# Substitutions in a minibinder against a Pediococcus minor capsid protein

The target is a minor capsid protein from Pediococcus, or possibly one domain of it: MGYMVKANFGKLKGEFSPFSISKAKFVALNQMKSDMEHLVPKRSESDRTNLRGSVVILPDNSGITYNTAYASAQFYGVITDKHGGKHPVKHYTQWPGDFPGKRWDLRGKELYGANWVKAFKKGLI

The starting minibinder: SLREEFEEEKREYIKAIVEATRPFEGPPPPGTVQIFAAPLFRKAGEERLEEVLEELEEEEEEE

A model of the two together, with the target as the first chain:
Amino acid sequence: MGYMVKANFGKLKGEFSPFSISKAKFVALNQMKSDMEHLVPKRSESDRTNLRGSVVILPDNSGITYNTAYASAQFYGVITDKHGGKHPVKHYTQWPGDFPGKRWDLRGKELYGANWVKAFKKGLI
Amino acid sequence: SLREEFEEEKREYIKAIVEATRPFEGPPPPGTVQIFAAPLFRKAGEERLEEVLEELEEEEEEE
């Protein structure tokens, strides 16, 4: 009986192998990137150095980065001036079908978090 | 019991998930936003482990 139970756990060994977990992470991160896009601020339709386009999946598949001169200000909704003074972002340009604003990670998690969990599970072998 | 045996095996798979989801070390470059997914991966992995146990228990009941 113990031998048969260990044979039944073979699925776990394959499904939670380093390769399978790496694939699952990548699948989930790509879903996150896609789902958050319409929540990320955009200055204009022709923005060439846009915040949305700066998205990169981290090399270890641990997360996602956005890297522009203004990414942090847009994300937290706070502009820090040259004297250290903090000022709220007062306006995010709105676009049809989009919901740009601060903290697109938290808003995305609220809207799509269950789907991200599903994406991870789907990515496991 | 199957659950007792599963709990003994579970530690190895939780360890694998934790090691594969370790947070990125070091501060981000200035102006960079980093969104870490380790809590998501841990939640999803733990849910899947429980689902696998339920599938195994169902298979034993059918036999």

Every structure and binding effect described here is a computational prediction, not a measurement.

## Ala38 to Ser

What does serine do in place of Ala38, in the binder's second helix?

Predicted binding stays about the same. Neither residue makes lasting contact with the target, so the added hydroxyl has no evident partner there. The starting sequence remains the best design so far.

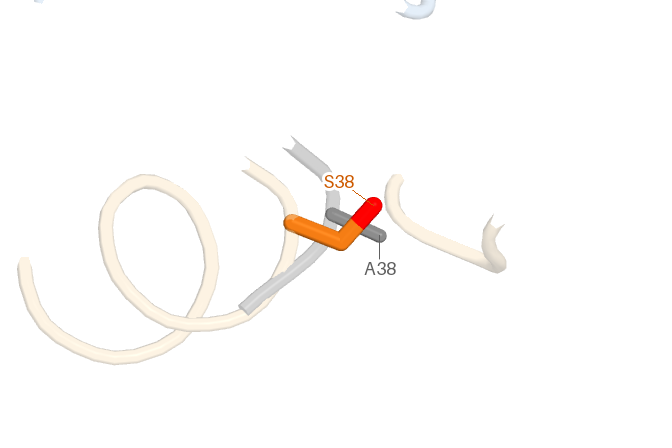
Ala38 to Ser, with no target residue near enough to draw; close-ups show old side chains in gray, new ones in orange and target residues in blue. These views use one predicted model apiece and draw its polar contacts as dashes; the discussion ignores those that don't recur across predictions.

## Arg22 to Gln

How does the binder respond when loop residue Arg22 becomes glutamine?

No real change in binding is predicted, and Arg22 stays. Both side chains only graze the target's Ser62, so the positive charge seems to contribute little.

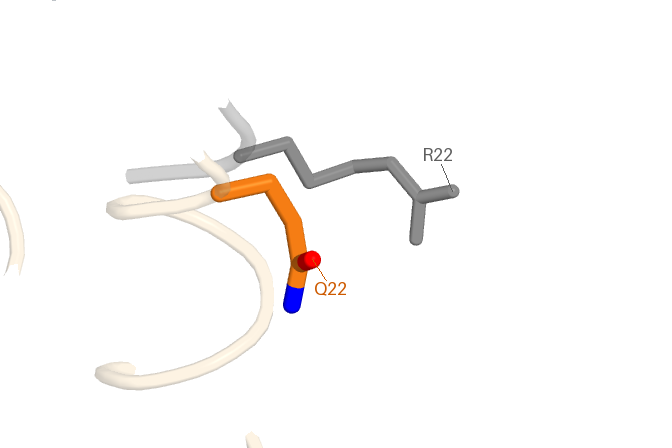
Arg22 to Gln, with no target residue close enough to appear.

## Tyr13 to Phe and Glu47 to Arg

What follows from pairing these substitutions, one in each binder helix?

The pair is predicted to diminish binding and is dropped. Phe13 rests against the target's Leu12 and Lys13, as tyrosine did. Glu47, however, formed a salt bridge with the target's Lys121, while the positively charged Arg47 finds no steady partner. That loss is the likelier cause, though this trial cannot separate the substitutions.

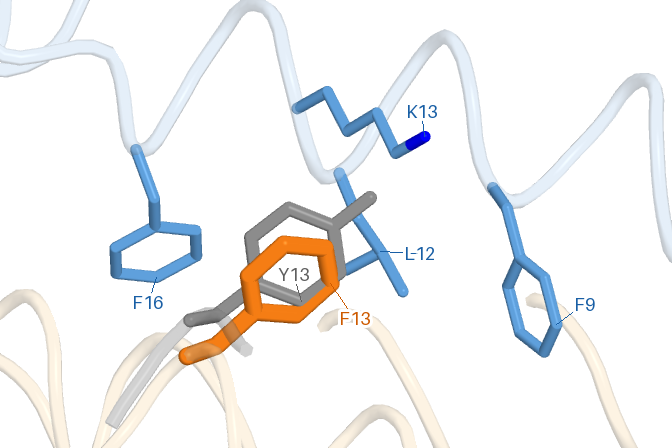
Tyr13 to Phe, beside the target's Phe9, Leu12, Lys13 and Phe16.

## Ala44 to Pro and Leu56 to Lys

How does the binder fare with both of these in its second helix?

Predicted binding falls sharply, and both are discarded. Ala44 sat against the target's Val117 and Phe120, and Leu56 against its Asn8, but the variant cannot be placed reliably on the target. Proline lacks the backbone hydrogen that a helix uses for bonding and may distort this one, although Lys56 could also contribute.

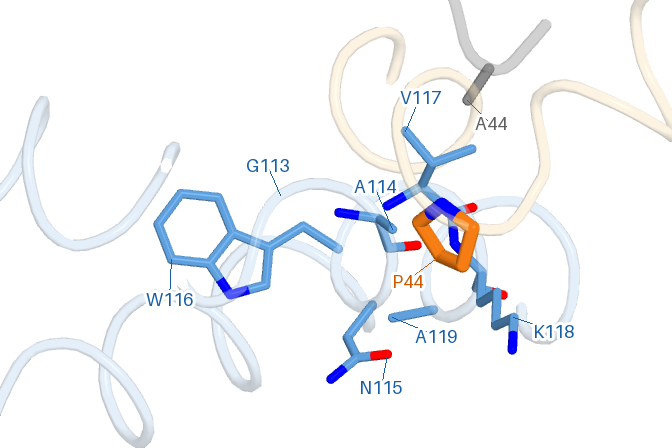
Ala44 to Pro, overlaid on the earlier design's pose near the target's Gly113, Trp116 and Val117.

## Ala37 to Ile and Glu47 to Gly

What happens when the binder's Ala37, just after its strand, becomes isoleucine and Glu47 becomes glycine?

The combination is predicted to diminish binding greatly, so neither is kept. Ala37 touched the target's Met32 and made a backbone hydrogen bond with its Ser62; the variant has no dependable bound structure. Isoleucine may crowd that spot, while glycine gives up the salt bridge to the target's Lys121 and may loosen the helix.

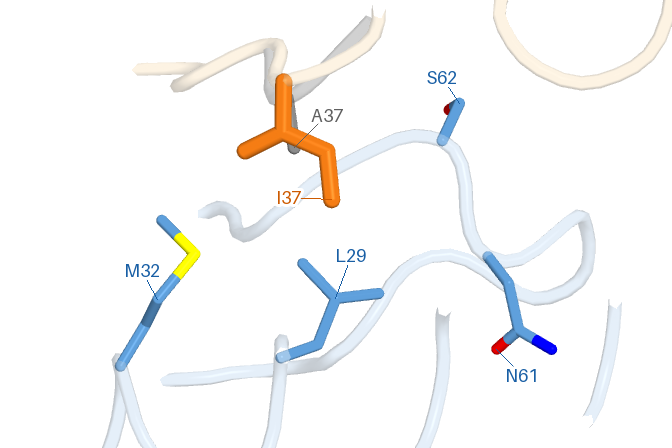
Ala37 to Ile, with the target's Leu29, Met32, Asn61 and Ser62.

## Leu49 to Val

What is the effect of valine at position 49, in the binder's second helix?

Binding is predicted to hold steady, and Leu49 is retained. Both residues lean on the target's Phe16, so the shorter hydrophobic side chain apparently suffices.

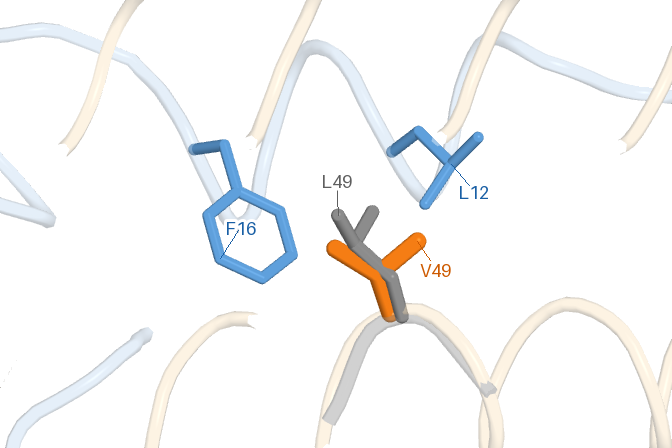
Leu49 to Val, next to the target's Leu12 and Phe16.

## Phe6 to His and Glu9 to Asn

How do these substitutions in the binder's first helix affect it?

Together they leave predicted binding much as it was, and are not adopted. Phe6 lay against the target's Phe9 and Leu12, whereas His6 merely brushes its Asn8. Asn9 keeps the contact that glutamate had with the target's Phe9. The contacts do not explain why the lost hydrophobic packing costs so little.

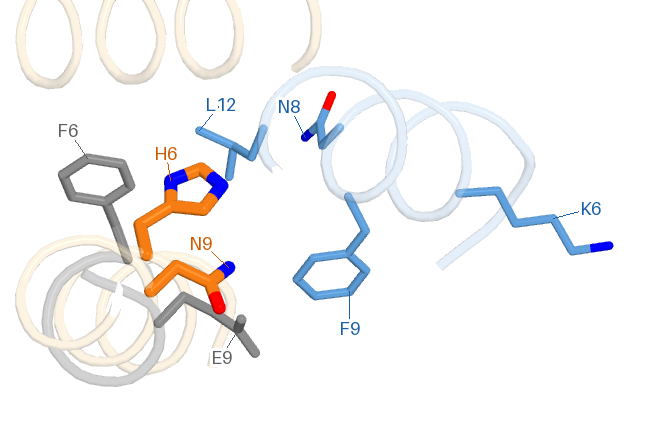
Phe6 to His and Glu9 to Asn, with the target's Lys6, Asn8, Phe9 and Leu12.

## Leu40 to Trp

What comes of placing tryptophan at position 40, early in the binder's second helix?

It is predicted to diminish binding, so leucine stays. Leu40 nestled against the target's Trp116 and Val117; Trp40 keeps the former, leaves the latter and reaches the target's Met32 and Lys109. The binder also loses Ala37's backbone hydrogen bond to the target's Ser62 and Glu55's salt bridge to its Lys11. The bulky ring may push the binder out of position.

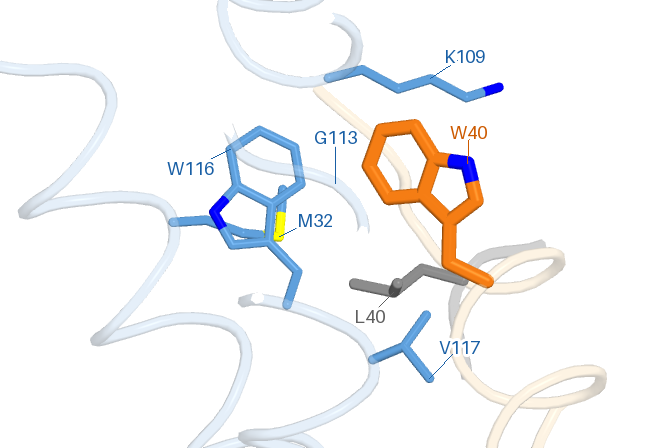
Leu40 to Trp, among the target's Met32, Lys109, Trp116 and Val117.

## Gln34 to Ser

How does serine compare with Gln34 in the binder's strand?

The two are about equal in predicted binding, and Gln34 remains. Glutamine lay against the target's Thr65, while serine only skims Thr65 and the neighboring Ile64. This stretch probably relies more on the flanking binder residues, Val33 and Ile35, whose backbones pair with the target's strand.

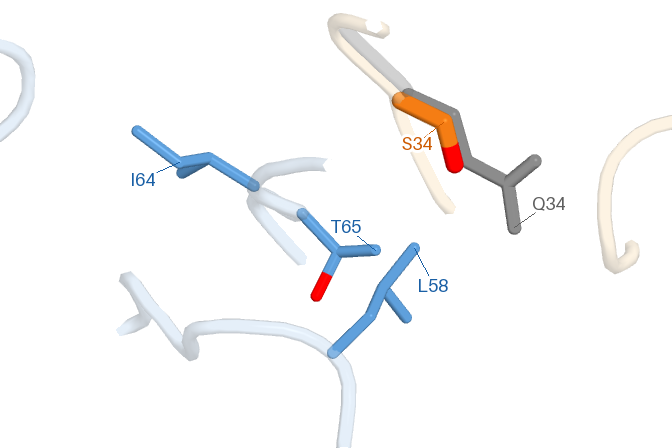
Gln34 to Ser, near the target's Leu58, Ile64 and Thr65.

## Phe24 to Tyr

What does adding a hydroxyl to the binder's loop residue Phe24 do?

It makes little difference to predicted binding and is set aside. Phenylalanine lightly touches the target's Asp60 and Ser62, and tyrosine only Ser62, suggesting a peripheral position.

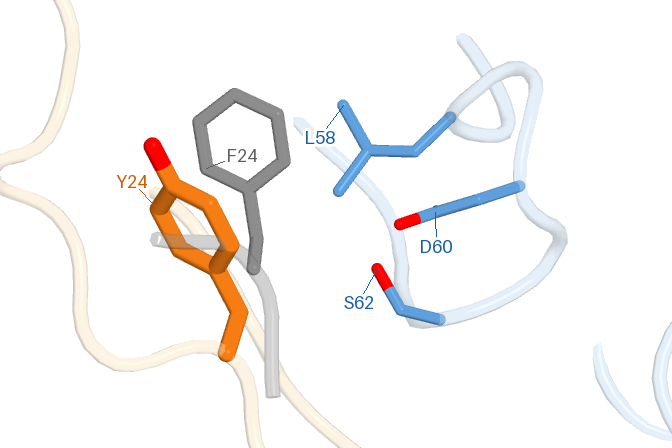
Phe24 to Tyr, with the target's Leu58, Asp60 and Ser62.

## Val52 to Leu

What happens with leucine at position 52, in the binder's second helix?

This substitution is predicted to boost binding, and the variant becomes the best design so far. Both residues contact the target's Leu12, but leucine reaches farther and suits a helix better, which may improve the fit.

Other contacts shift too. The binder's Ile17 meets the target's Ile21 and takes over from Ala20 a backbone hydrogen bond to the target's Lys25. The binder's Leu40 gains the target's Met32, while its Thr32 and Arg48 lose packing against the target's Asn67 and Glu15, respectively.

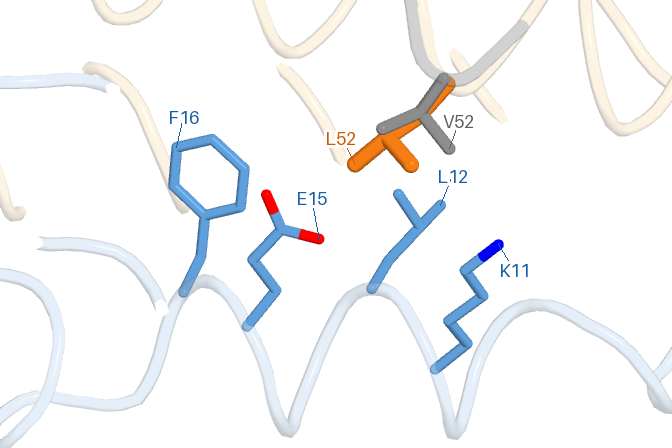
Val52 to Leu, facing the target's Lys11, Leu12, Glu15 and Phe16.

## Pro30 to Asp

With Leu52 in place, how does aspartate fare at the binder's loop position 30?

Predicted binding hardly moves, so Pro30 stays. Proline had no persistent target contact, and aspartate just grazes the target's Thr68. The binder's Thr32 and Arg48 recover the packing they had lost, evidently to little effect.

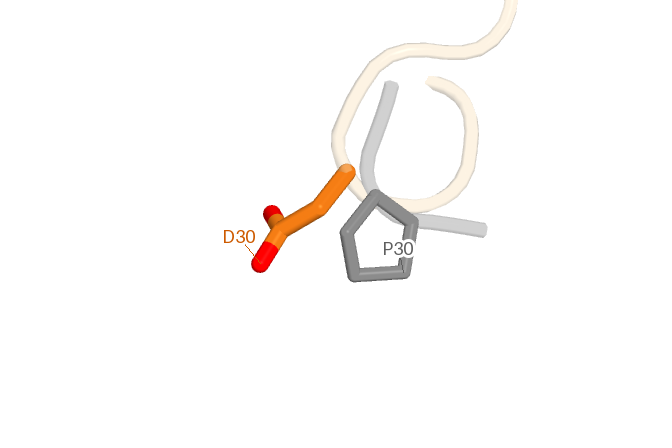
Pro30 to Asp, with no target residue within drawing range.

## Glu5 to Met

What results when Glu5, in the binder's first helix, becomes methionine?

The prediction is for essentially unchanged binding, and Glu5 is kept. Glutamate touched the target's Phe9, but methionine, though more hydrophobic, settles against nothing on the target. The binder's Tyr13 also slips off the target's Lys13. Neither contact looks critical.

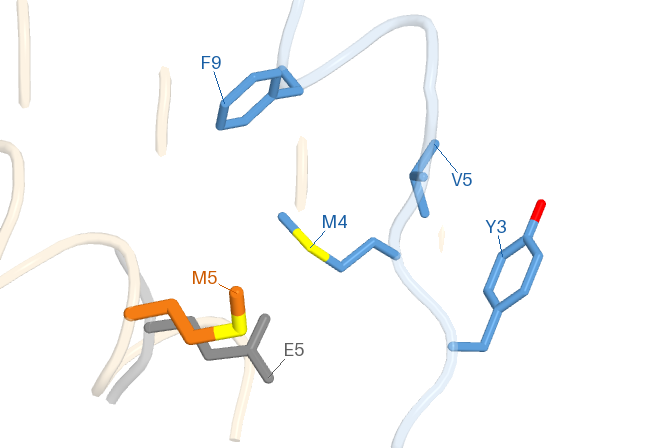
Glu5 to Met, near the target's Tyr3, Met4, Val5 and Phe9.

## Ala44 to Pro and Glu60 to Arg

What does this pair do in the binder's second helix?

It is predicted to diminish binding severely and is rejected. Ala44 fitted against the target's Val117 and Phe120, while Glu60 only brushed its Val5; no trustworthy complex emerges for the variant. Both trials containing Pro44 end this way, which casts suspicion on the proline, though it is never tested alone.

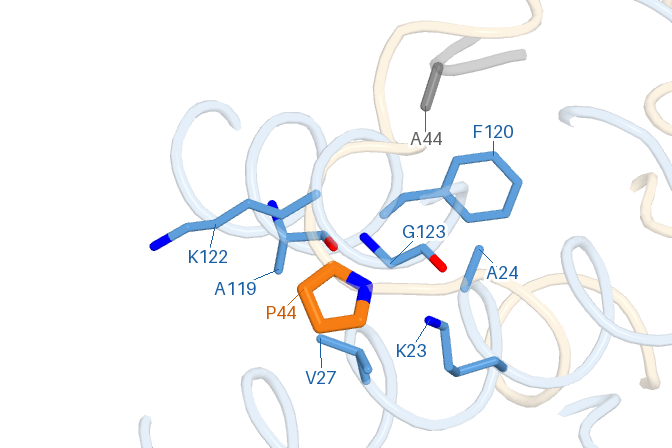
Ala44 to Pro, superimposed on the earlier design's pose, with target residues including Ala24, Val27, Ala119 and Phe120.

## Tyr13 to Val

How does the binder's first helix respond to valine in place of Tyr13?

Predicted binding is about level, and Tyr13 stays. Tyrosine contacted the target's Leu12, Lys13 and Phe16 and hydrogen-bonded to the Lys13 backbone. Valine keeps only Leu12 and Phe16, while the binder's Glu9 picks up Lys13. Nearby, the binder's Ala20 reclaims the target's Ile21 and Lys25 from Ile17. Hydrophobic contact seems enough at position 13, which strengthens the suspicion that Arg47 caused the decline seen alongside Phe13.

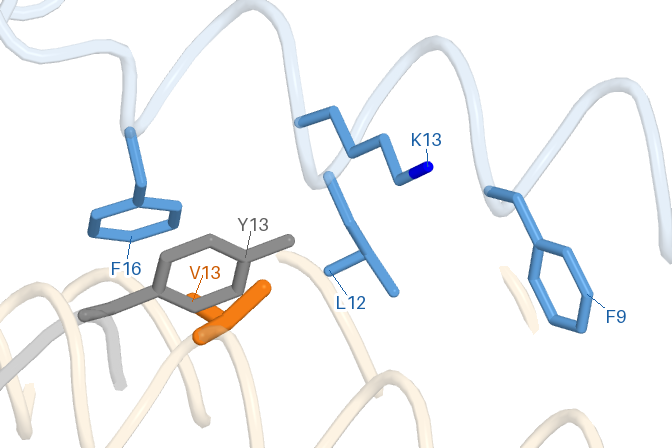
Tyr13 to Val, beside the target's Phe9, Leu12, Lys13 and Phe16.

## Glu9 to Lys

What is the effect of reversing the charge at position 9, in the binder's first helix?

A boost in binding is predicted, and Lys9 joins Leu52 in the best design so far. Glutamate touched the target's Phe9; lysine lies along both Phe9 and Leu12, which the binder's Phe6 now leaves. No salt bridge appears, so lysine's long hydrocarbon stem may be what helps. The binder's Ala20 also takes the target's Ile21 and Lys25 from Ile17, and its Thr32 regains the target's Asn67.

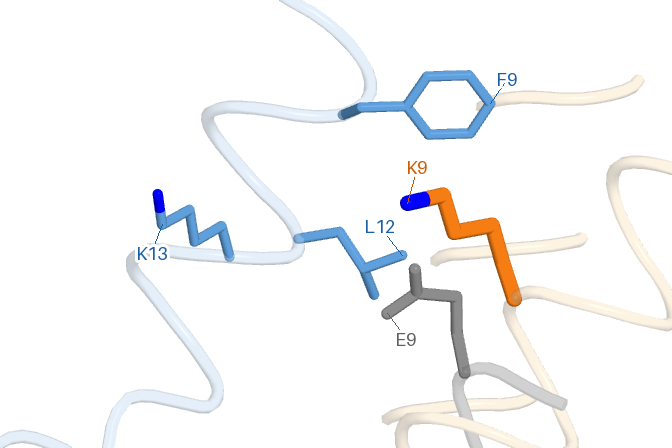
Glu9 to Lys, with the target's Phe9, Leu12 and Lys13.

## Phe24 to Tyr, with Lys9 and Leu52

How does tyrosine at the binder's loop position 24 fare in this background?

Once more, predicted binding is nearly unaffected, and Phe24 remains. Either ring makes only glancing contact with the target's Leu58, Asp60 and Ser62.

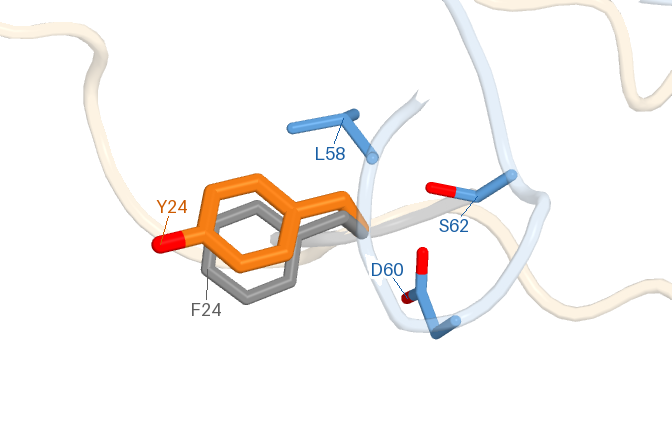
Phe24 to Tyr, alongside the target's Leu58, Asp60 and Ser62.

## Phe24 to Arg and Glu60 to Ala

What happens when the binder's loop takes arginine at position 24 and its second helix takes alanine at position 60?

The pair is predicted to boost binding, and both are carried forward. Arg24 skims the target's Leu58, Asp60 and Ser62, as phenylalanine did. Glu60 only grazed the target's Val5 and Asn8, whereas Ala60 sits against its Ala7. The binder's Thr32 loses the target's Asn67. Alanine may allow a closer fit, and arginine may be drawn to the target's Asp60, though no salt bridge is seen. Neither can be credited alone.

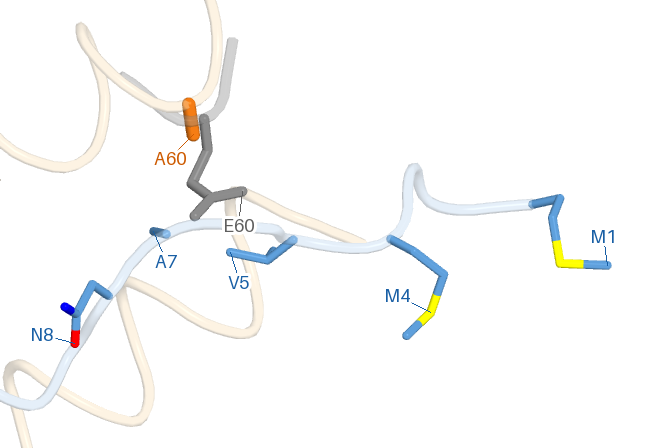
Glu60 to Ala, near the target's Met1, Met4, Val5, Ala7 and Asn8.

## What this target wants from a binder

The best design overall carries Lys9, Arg24, Leu52 and Ala60, and is predicted to bind far better than the starting one: SLREEFEEKKREYIKAIVEATRPREGPPPPGTVQIFAAPLFRKAGEERLEELLEELEEEAEEE

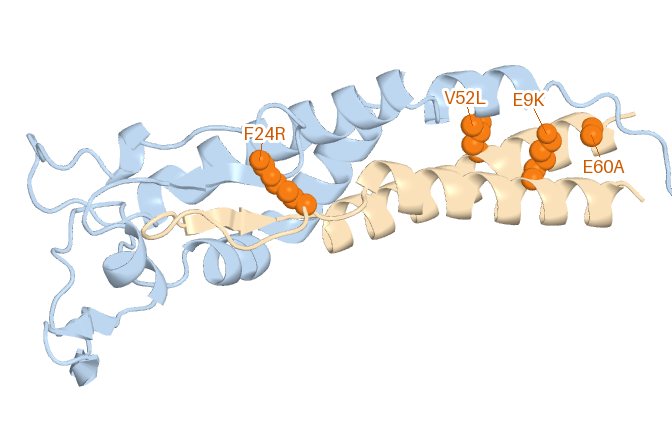
The final complex, with the target in pale blue, the binder in pale orange and side chains that differ from the start as orange spheres.

The predictions favor hydrophobic cover for the target's Phe9, Leu12 and Phe16. Leucine is preferred to valine at binder position 52, and lysine to glutamate at 9, while positions 13 and 49 accept smaller hydrophobic side chains.

The modelled interface also rests on binder residues never varied here. Val33 and Ile35 form backbone hydrogen bonds with the target's Tyr66 and Ile64 and tuck against its Phe75. The binder's Phe41 meets the target's Leu29 and Phe120, and Arg48 forms a salt bridge with the target's Glu15.

Near the target's Met32, Trp116, Val117 and Phe120, the predictions favor keeping alanine at binder positions 37 and 44 and leucine at 40. They also favor glutamate at 47, which, like the binder's Glu51, pairs with the target's Lys121. Arg24 and Ala60 are favored as a pair, while positions 22, 30, 34 and 38 tolerate the polar residues tried.

The predictions argue against tryptophan at 40 and, on evidence from paired substitutions only, against proline at 44, isoleucine at 37 and giving up the negative charge at 47.